Engineer: The target is Mms2, a fungal protein of the E2 ubiquitin-conjugating family, and the sequence may be one domain of it. The binder is a minibinder.
Target: MASRKNFRLLDELEDGEKGKGDMSYSYGLADSDDVMMVNWSGTILGPHNTVFQNRIYTVKIVCGMDYPNVAPIVSFVTQINLPGVDPSTGSIDTRKFPVLNAWQPDKMIRSVLKDLRSAMAHEGSINRNLHQPPEGLVYDIEEEERE
Starting binder: MKEVLLKITLSPETRKKYISEGGFSPELQEKIEKLRELIKKKNEENKGKLTLKLIDVLVNEDGRVFVVVKVRSSKIDPSEPEKLRKELEEAFNQ

Modelled complex:
């Protein structure tokens, strides 16, 4: 029988594949062969009327063995200048994002993506001079040395 | 392996035609399927060199539609991603 984690993540996988609700972000397994459903990828369309508008941002989402009792680990893959995100690595300071900062087991991957996009909408609209890296540039993968 | 994302934009003059209440119109769905078939054909033509995958269809607040295509290759010529993006975008908007 599948664990509680597997049932929750199967529901989230179905929700992500159907694209229900807000079509301005999406999510799914980073690798469809990941039977443990650990590695997820999220995509966020930069909000209208912000410095991010119409840019595509991807994030890496890692759901560990204790998910959803423990928050997923989230980082930006696409370079972004956003308060709370390390501009050189994409690492997220969870204290700056309400869903991650006060994680509850009833939160989902879509809760995280919605919260990130809300932060982009807020910060990107009030600071129209916030310099952004070139569109589509990703962070260097210095730890990426598998064979 | 290197990965690059291509942003394929639907022409703005036709976007209302393709978004309907509760999802994508049949016309947009058909355009997306034609793009998937083109991607499949390009993957067959380029096996061993690069792989394309349609990973997302996204819509912003004013109804503009973007298709995200991931390109994986062991080596990517710097000019190749933009050339490929333009080709896919032209086909998508025909």
């Amino acid at each position: 029988m599948a664990s509680r984690k597997n049932f929750r993540l199967l529901d989230e996988l179905e929700d992500g594949e159907k694209g229900k609700g807000d079509m301005s972000y999406s999510y799914g397994l980073a690798d469809s062969d990941d039977v443990m459903m650990v590695n997820w990828s999220g995509t966020i369309l930069g909000p209208h009327n912000t410095v991010f508008q119409n840019r595509i941002y991807t994030v890496k989402i890692v759901c560990g063995m204790d998910y959803p009792n423990v928050a997923p680990i989230v980082s930006f893959v696409t370079q972004i200048n956003l308060p709370g995100v390390d501009p050189s690595t994409g690492s997220i300071d969870t204290r700056k994002f309400p869903v991650l900062n006060a994680w509850q087991p009833d939160k989902m991957i879509r809760s995280v993506l919605k919260d990130l996009r809300s932060a982009m909408a807020h910060e990107g609209s009030i600071n129209r001079n916030l310099h952004q890296p070139p569109e589509g540039l990703v962070y260097d993968i210095e730890e990426e040395e598998r064979e | 392996m290197k990965e690059v994302l291509l942003k394929i934009t639907l022409s703005p003059e036709t976007r209302k035609k393709y978004i309907s209440e509760g999802g994508f119109s049949p016309e947009l769905q058909e355009k997306i399927e034609k793009l998937r078939e083109l991607i499949k054909k390009k993957n067959e033509e380029n096996k061993g060199k690069l792989t394309l995958k349609l990973i997302d269809v996204l819509v912003n607040e004013d109804g503009r539609v973007f298709v995200v295509v991931k390109v994986r290759s062991s080596k990517i010529d710097p000019s190749e991603p933009e050339k490929l993006r333009k080709e896919l975008e032209e086909a998508f908007n025909q």
What does the site look like?

Analyst: It is mostly strand surface. Target residues Y25, S26, T43, L45, N54 and I56 form a mixed greasy and polar face. M23 and H48 sit in loops beside it, and charged R117 and E135 lie at the edges. The binder covers this face mainly with its second strand, residues 56 to 60, helped by K7, F24, E61, F66 and V68. Every verdict on binding here comes from a computed interface prediction, and the structures are modelled too; nothing is measured.

Engineer: Round 1 makes four mutations: V to Y at position 4, N to Y at position 46, D to S at position 56 and Q to A at position 94. What happens?

Analyst: The modelled interface improves, so all four carry forward. Only position 56, on the second strand, touches the target. D56 hydrogen-bonds to the target's S26 and rests against it; S56 instead sits against T43. Elsewhere, the binder's I19 gains contact with M23. Perhaps a small neutral side chain suits this patch better than a charged one, but the mutations come together, so none earns the credit alone.

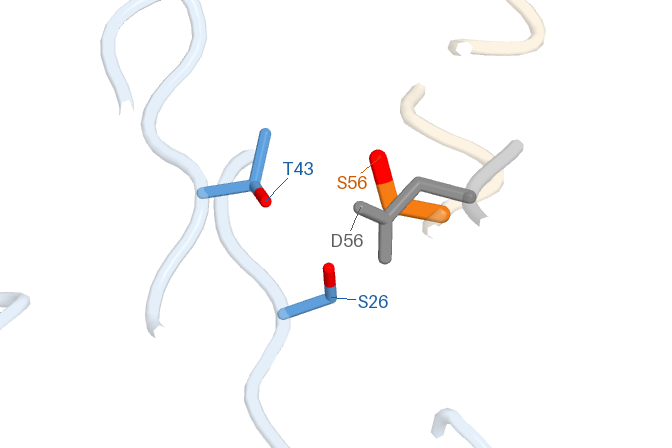
Close-up of D to S at position 56, with the old side chain gray, the new one orange and target residues S26 and T43 blue. In every panel, a dashed line is a polar contact in that particular model; the description keeps to bonds found in a majority of the models.

Engineer: Round 2 puts W in place of S at position 56 and G in place of L at position 58. Both are on the second strand. Does the running best change?

Analyst: No, the pair is predicted to destabilize the complex badly. In the running best, S56 lies against T43, while L58 covers Y25 and L45. With the mutations, the model finds no reliable placement, so new contacts can't be read. A likely reason is size: W is far bulkier than S, and G has no side chain to replace L58's greasy cover.

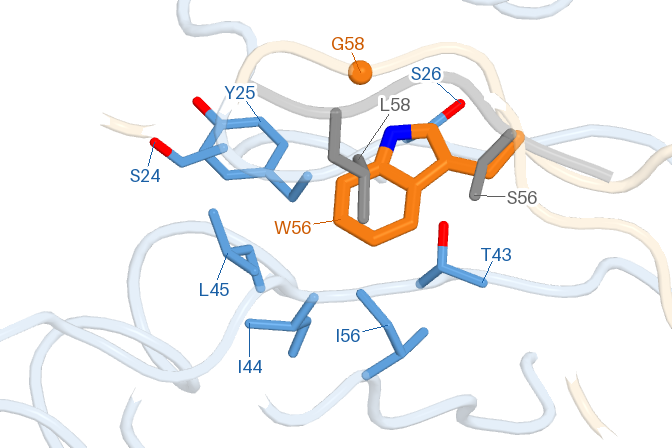
Close-up of S to W at position 56 and L to G at position 58, near target residues S24, Y25, S26, T43, I44, L45 and I56.

Engineer: Round 3 changes E to R at position 3, F to E at position 24 and L to P at position 58. How does that fare?

Analyst: The modelled interface deteriorates sharply, and the running best stays. Before, E3 only grazes the target's V138, F24 reaches from a loop to M23, and L58 covers Y25 and L45. Again the binder has no dependable modelled position afterwards. One plausible factor is that E24 brings charge to a spot where an aromatic ring met greasy M23, though the three effects can't be separated.

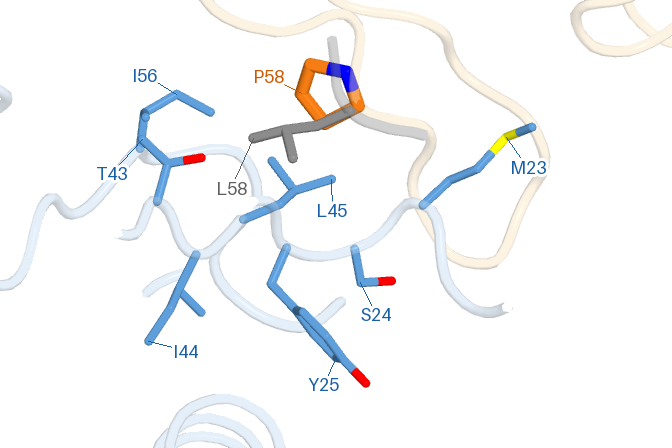
Close-up of L to P at position 58, near target residues M23, S24, Y25, T43, I44, L45 and I56.

Engineer: Round 4 has K to T at position 7, G to E at position 22, V to D at position 59 and E to T at position 61. What do the charges do here?

Analyst: The complex is predicted to be much less stable, so these are dropped. K7, on the first strand, pairs with the target's E135, hydrogen-bonds to the backbone of N54 and lies along I56; T7 only grazes I56. E61 pairs with R117 and touches H48, and T61 does neither. D59 keeps V59's contacts with M23, including the backbone hydrogen bond, and E22 finds no partner. Losing both charge pairs probably hurts, even though L5, F24 and L58 pick up new neighbours.

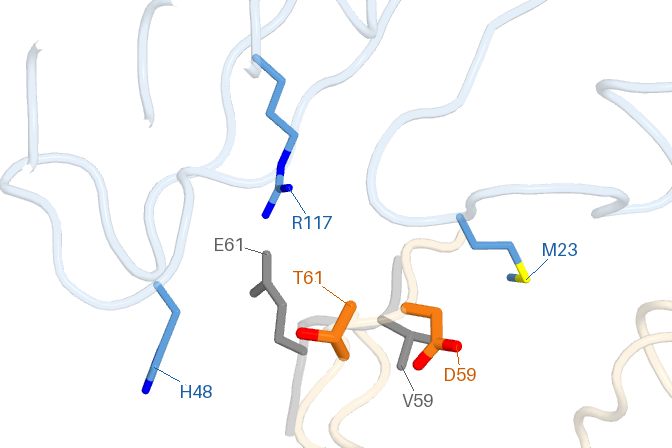
Close-up of V to D at position 59 and E to T at position 61, near target residues M23, H48 and R117.

Engineer: Round 5 brings L to V at position 5, L to Y at position 58, E to L at position 61 and R to E at position 64. Does a larger side chain at 58 help?

Analyst: Not in this combination: the modelled interface is far worse, and the running best stands. Y58 touches much more than L58 does, adding M23, S24, T43 and I56 and hydrogen bonds to S26 and T43. E64 also gains a hydrogen bond to N54, while V5 changes little. On the other side, L61 keeps H48 but loses the charge pair with R117, and the binder's I19 and V59 let go of M23. The lost pairing may matter, but the contacts don't fully explain so large a drop.

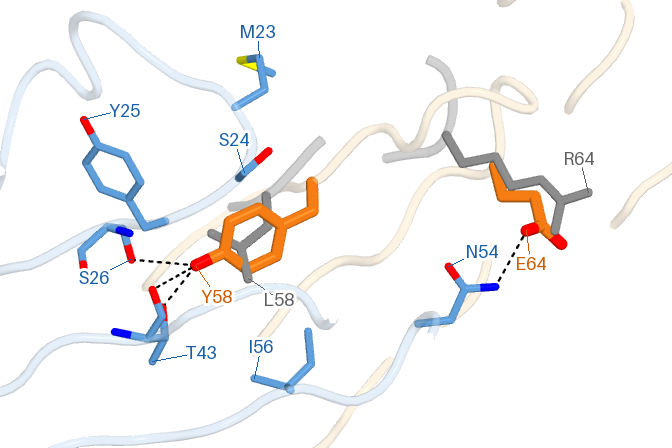
Close-up of L to Y at position 58 and R to E at position 64, near target residues M23, S24, Y25, S26, T43, N54 and I56.

Engineer: Round 6 pairs L to E at position 5 with N to M at position 60. Where does that lead?

Analyst: It is predicted to destabilize the complex strongly, so neither is kept. The whole binder shifts on the target. E5 gains hydrogen bonds to T58 and T78, and M60 still covers L45 and adds S24. But M60 gives up N60's hydrogen bond to N54, and V59 loses M23 altogether. M is greasy and can't replace N's polar link, which may contribute; the shift blurs any finer reading.

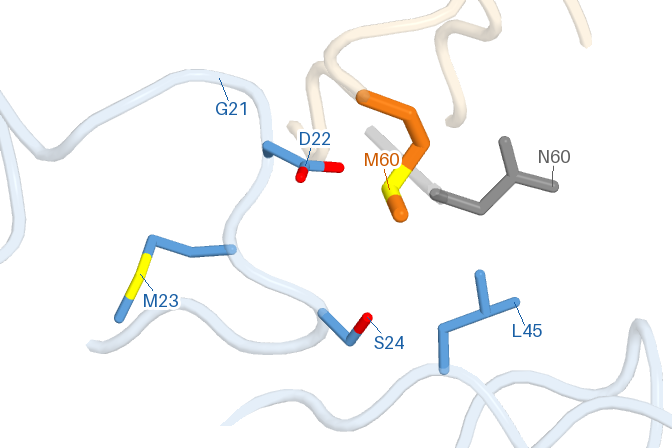
Close-up of N to M at position 60, with the old binder laid onto the new pose, near target residues G21, D22, M23, S24 and L45.

Engineer: Round 7 is L to F at position 5, L to A at position 58, R to T at position 64 and F to Y at position 66. What is the effect?

Analyst: The modelled interface deteriorates greatly; the running best is unchanged. A58 loses Y25 and L45 and only brushes M23. On the third strand, Y66 stays on L45 but trades N54 for I56. F5 gains T58 and V138, while T64 touches nothing. The short A side chain probably leaves the greasy patch under position 58 poorly covered.

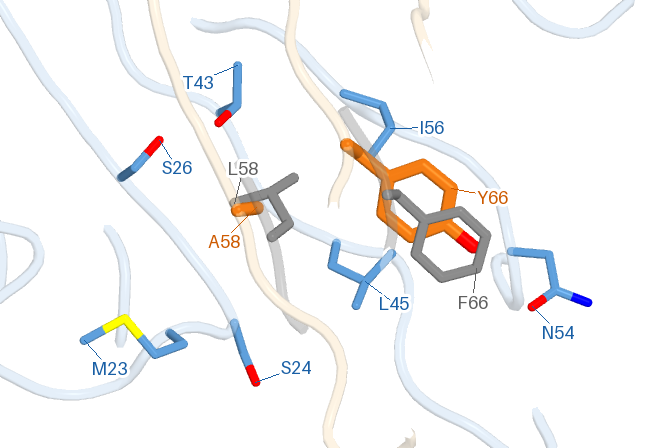
Close-up of L to A at position 58 and F to Y at position 66, near target residues M23, S24, S26, T43, L45, N54 and I56.

Engineer: Round 8 has I to L at position 19, R to E at position 64 and F to N at position 66. Is any of it tolerated?

Analyst: Not as a set: the complex is predicted to be far less stable. I19, on the first helix, touches M23, and L19 doesn't. F66 covers L45 and N54, whereas N66 merely grazes L45. R64's slight touch on N54 disappears with E64. Swapping a broad aromatic ring for a small polar group likely weakens the grip on L45, but the trio is judged together.

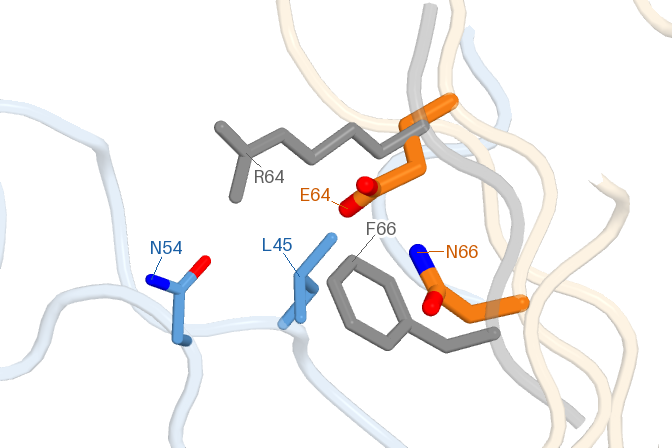
Close-up of F to N at position 66 and R to E at position 64, near target residues L45 and N54.

Engineer: Round 9 changes two neighbours on the second strand, V to A at position 59 and N to Q at position 60. What now?

Analyst: The pair is predicted to stabilize the complex, and it becomes part of the running best. A59 keeps the backbone hydrogen bond and the contact with M23. Q60 keeps L45 and N54, then adds H48, R117 and hydrogen bonds to the backbone of G46 and H48. Q is longer than N with the same polar end group, so added reach is a reasonable explanation, though A59 comes with it.

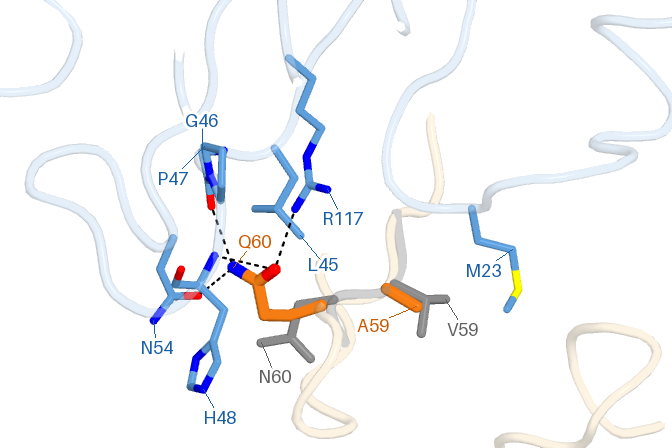
Close-up of N to Q at position 60 and V to A at position 59, near target residues M23, L45, G46, P47, H48, N54 and R117.

Engineer: Round 10 moves away from the centre: L to A at position 10, K to E at position 47 and R to Q at position 64. Does it matter?

Analyst: Yes, the modelled interface improves again, and all three are carried forward. Yet positions 10 and 47, both in loops, touch no target residue before or after, and Q64 loses even R64's faint contact with N54. The contacts therefore don't explain the gain.

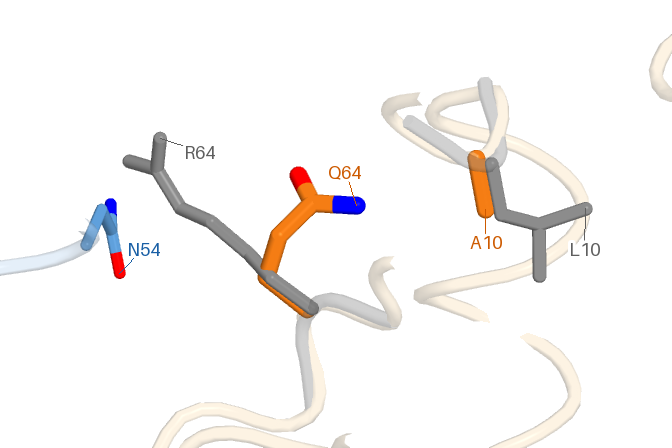
Close-up of R to Q at position 64 and L to A at position 10, near target residue N54.

Engineer: Round 11 tries F to Y at position 24, S to V at position 56 and E to D at position 61. These look mild. Are they?

Analyst: The prediction says otherwise: the complex is strongly destabilized, and the running best remains. Y24 still meets M23. V56 touches S26 and T43 but can't make the hydrogen bond that S56 now has with S26. D61 loses the charge pair with R117 and only grazes H48. D carries the same charge as E on a shorter side chain, so reach may be the trouble there.

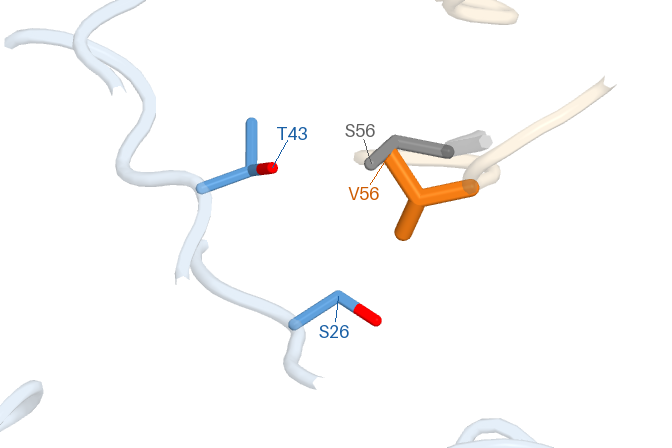
Close-up of S to V at position 56, near target residues S26 and T43.

Engineer: Round 12 has K to L at position 7, I to R at position 55, S to R at position 56 and D to E at position 62. What does the model make of it?

Analyst: It predicts a severe loss of stability, with no trustworthy placement of the binder. Beforehand, K7 holds E135, N54 and I56, S56 holds S26 and T43, and I55 and D62 make only light contact. L7 has no charge to pair with E135, which probably costs something, but the separate contributions stay hidden.

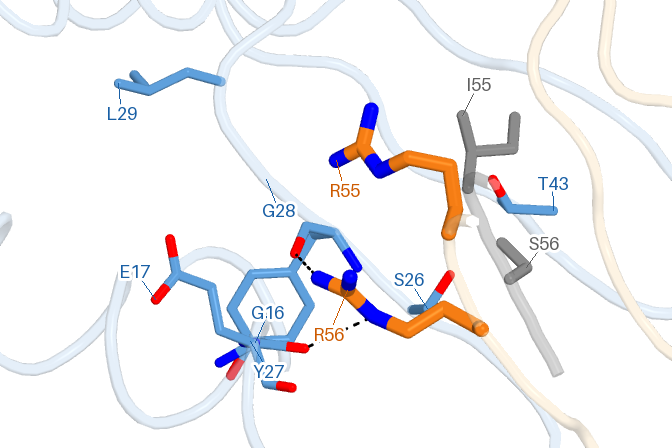
Close-up of S to R at position 56 and I to R at position 55, near target residues G16, E17, S26, Y27, G28, L29 and T43.

Engineer: Round 13 is M to L at position 1, K to Y at position 7, V to A at position 57 and D to I at position 62. Can an aromatic ring replace K7?

Analyst: There is no support for it here: the modelled interface collapses, and the running best stays. The binding position is again too uncertain to read new contacts. M1 touches nothing beforehand, while V57 and D62 only skim M23 and H48. K7 is the main contact being changed, and Y lacks the positive charge that pairs with E135, a likely but unisolated cause.

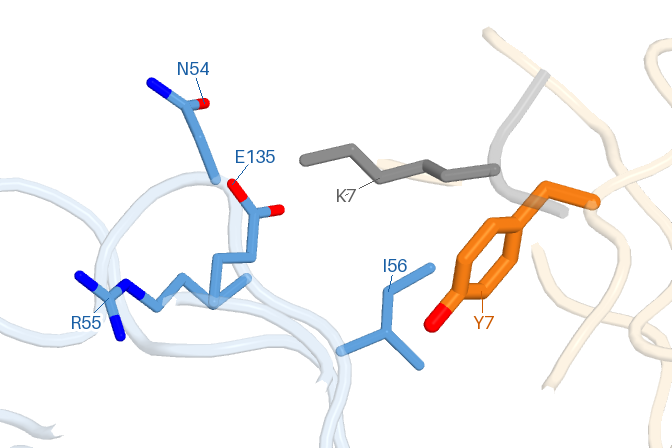
Close-up of K to Y at position 7, near target residues N54, R55, I56 and E135.

Engineer: Round 14 combines L to I at position 58, Q to N at position 60, E to S at position 61 and K to L at position 70. Is I a fair stand-in for L?

Analyst: This round can't show that; together the mutations are predicted to destabilize the complex heavily. I58 keeps Y25 and L45 and even adds M23 and I56. N60, however, falls back to L45 and N54, losing G46, H48 and R117. S61 has no charge to pair with R117, and L70 drops a light touch on A30. The shorter, uncharged replacements at 60 and 61 are the likelier weakness.

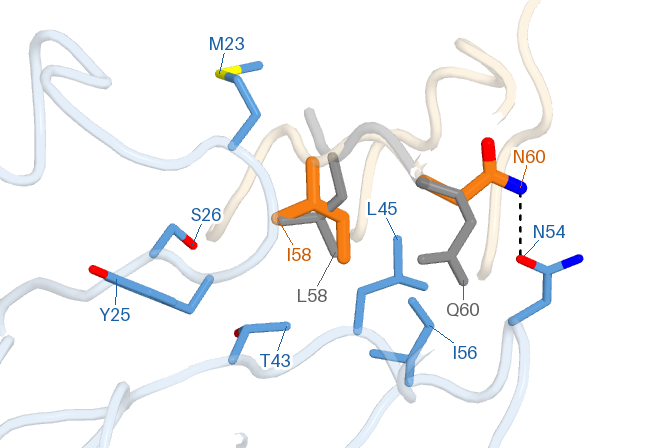
Close-up of L to I at position 58 and Q to N at position 60, near target residues M23, Y25, S26, T43, L45, N54 and I56.

Engineer: Round 15 makes Y to R at position 18, Q to R at position 60 and D to G at position 62. Does the longer R serve at 60?

Analyst: No, the modelled interface is much worse, and the running best holds. R60 hydrogen-bonds to H48 and N54, but loses L45, the backbone of G46 and R117. Two positive charges repel, so R60 probably sits poorly near the target's R117. R18 and G62 also lose the light contacts of Y18 with M23 and D62 with H48.

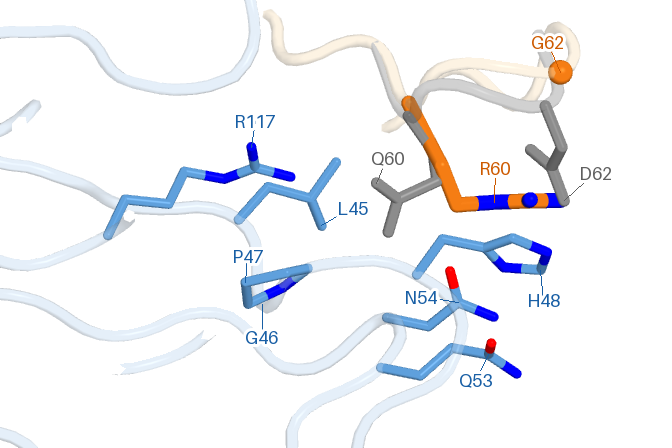
Close-up of Q to R at position 60 and D to G at position 62, near target residues L45, G46, P47, H48, Q53, N54 and R117.

Engineer: Which design is best overall, then?

Analyst: The one from round 10, which includes the mutations kept from rounds 1 and 9. It is predicted to form a far more stable complex than the start.
Final binder: MKEYLLKITASPETRKKYISEGGFSPELQEKIEKLRELIKKKNEEYEGKLTLKLISVLAQEDGQVFVVVKVRSSKIDPSEPEKLRKELEEAFNA

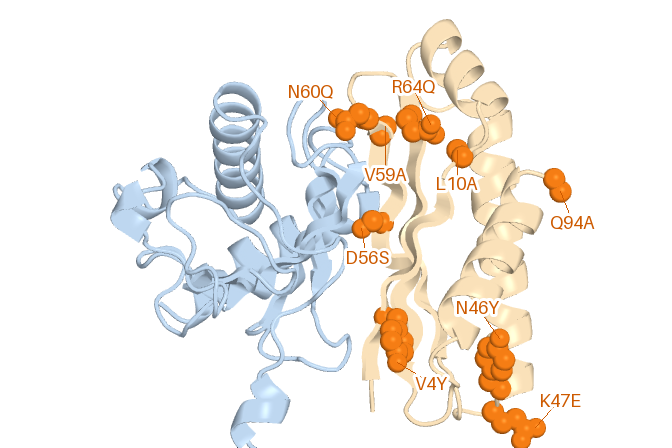
The whole final complex, target pale blue and binder pale orange, with the side chains that differ from the start shown as orange spheres.

Engineer: What does this target want from a binder?

Analyst: The predictions favor a greasy centre framed by well-matched polar and charged contacts. At position 58, L covers Y25 and L45; G, P, Y, A and I all appear in losing rounds. At 66, F covers L45 and N54, and neither Y nor N appears in a winning round. F24 meets M23, where E and even Y come with losses.

At the edges, K7 pairs with E135 and E61 with R117. Every replacement tried at either position falls in a round that fares far worse, including D61, which keeps the charge but not the reach. At 60, the predictions favor Q, long and neutral, over N, M or R. At 56, small, polar S is favored over D, W, V or R. Position 59 needs its backbone bond to M23, and a small A is accepted there.

What to avoid is bulk or charge at 56, loss of the charge pairs, and counting new contacts as proof of progress: Y58 gains many in a round that still fails. Most mutations were judged in groups, so these are leanings for single positions, not isolated effects. The gain from round 10 also shows that changes outside the contact surface can matter for reasons the contacts don't reveal.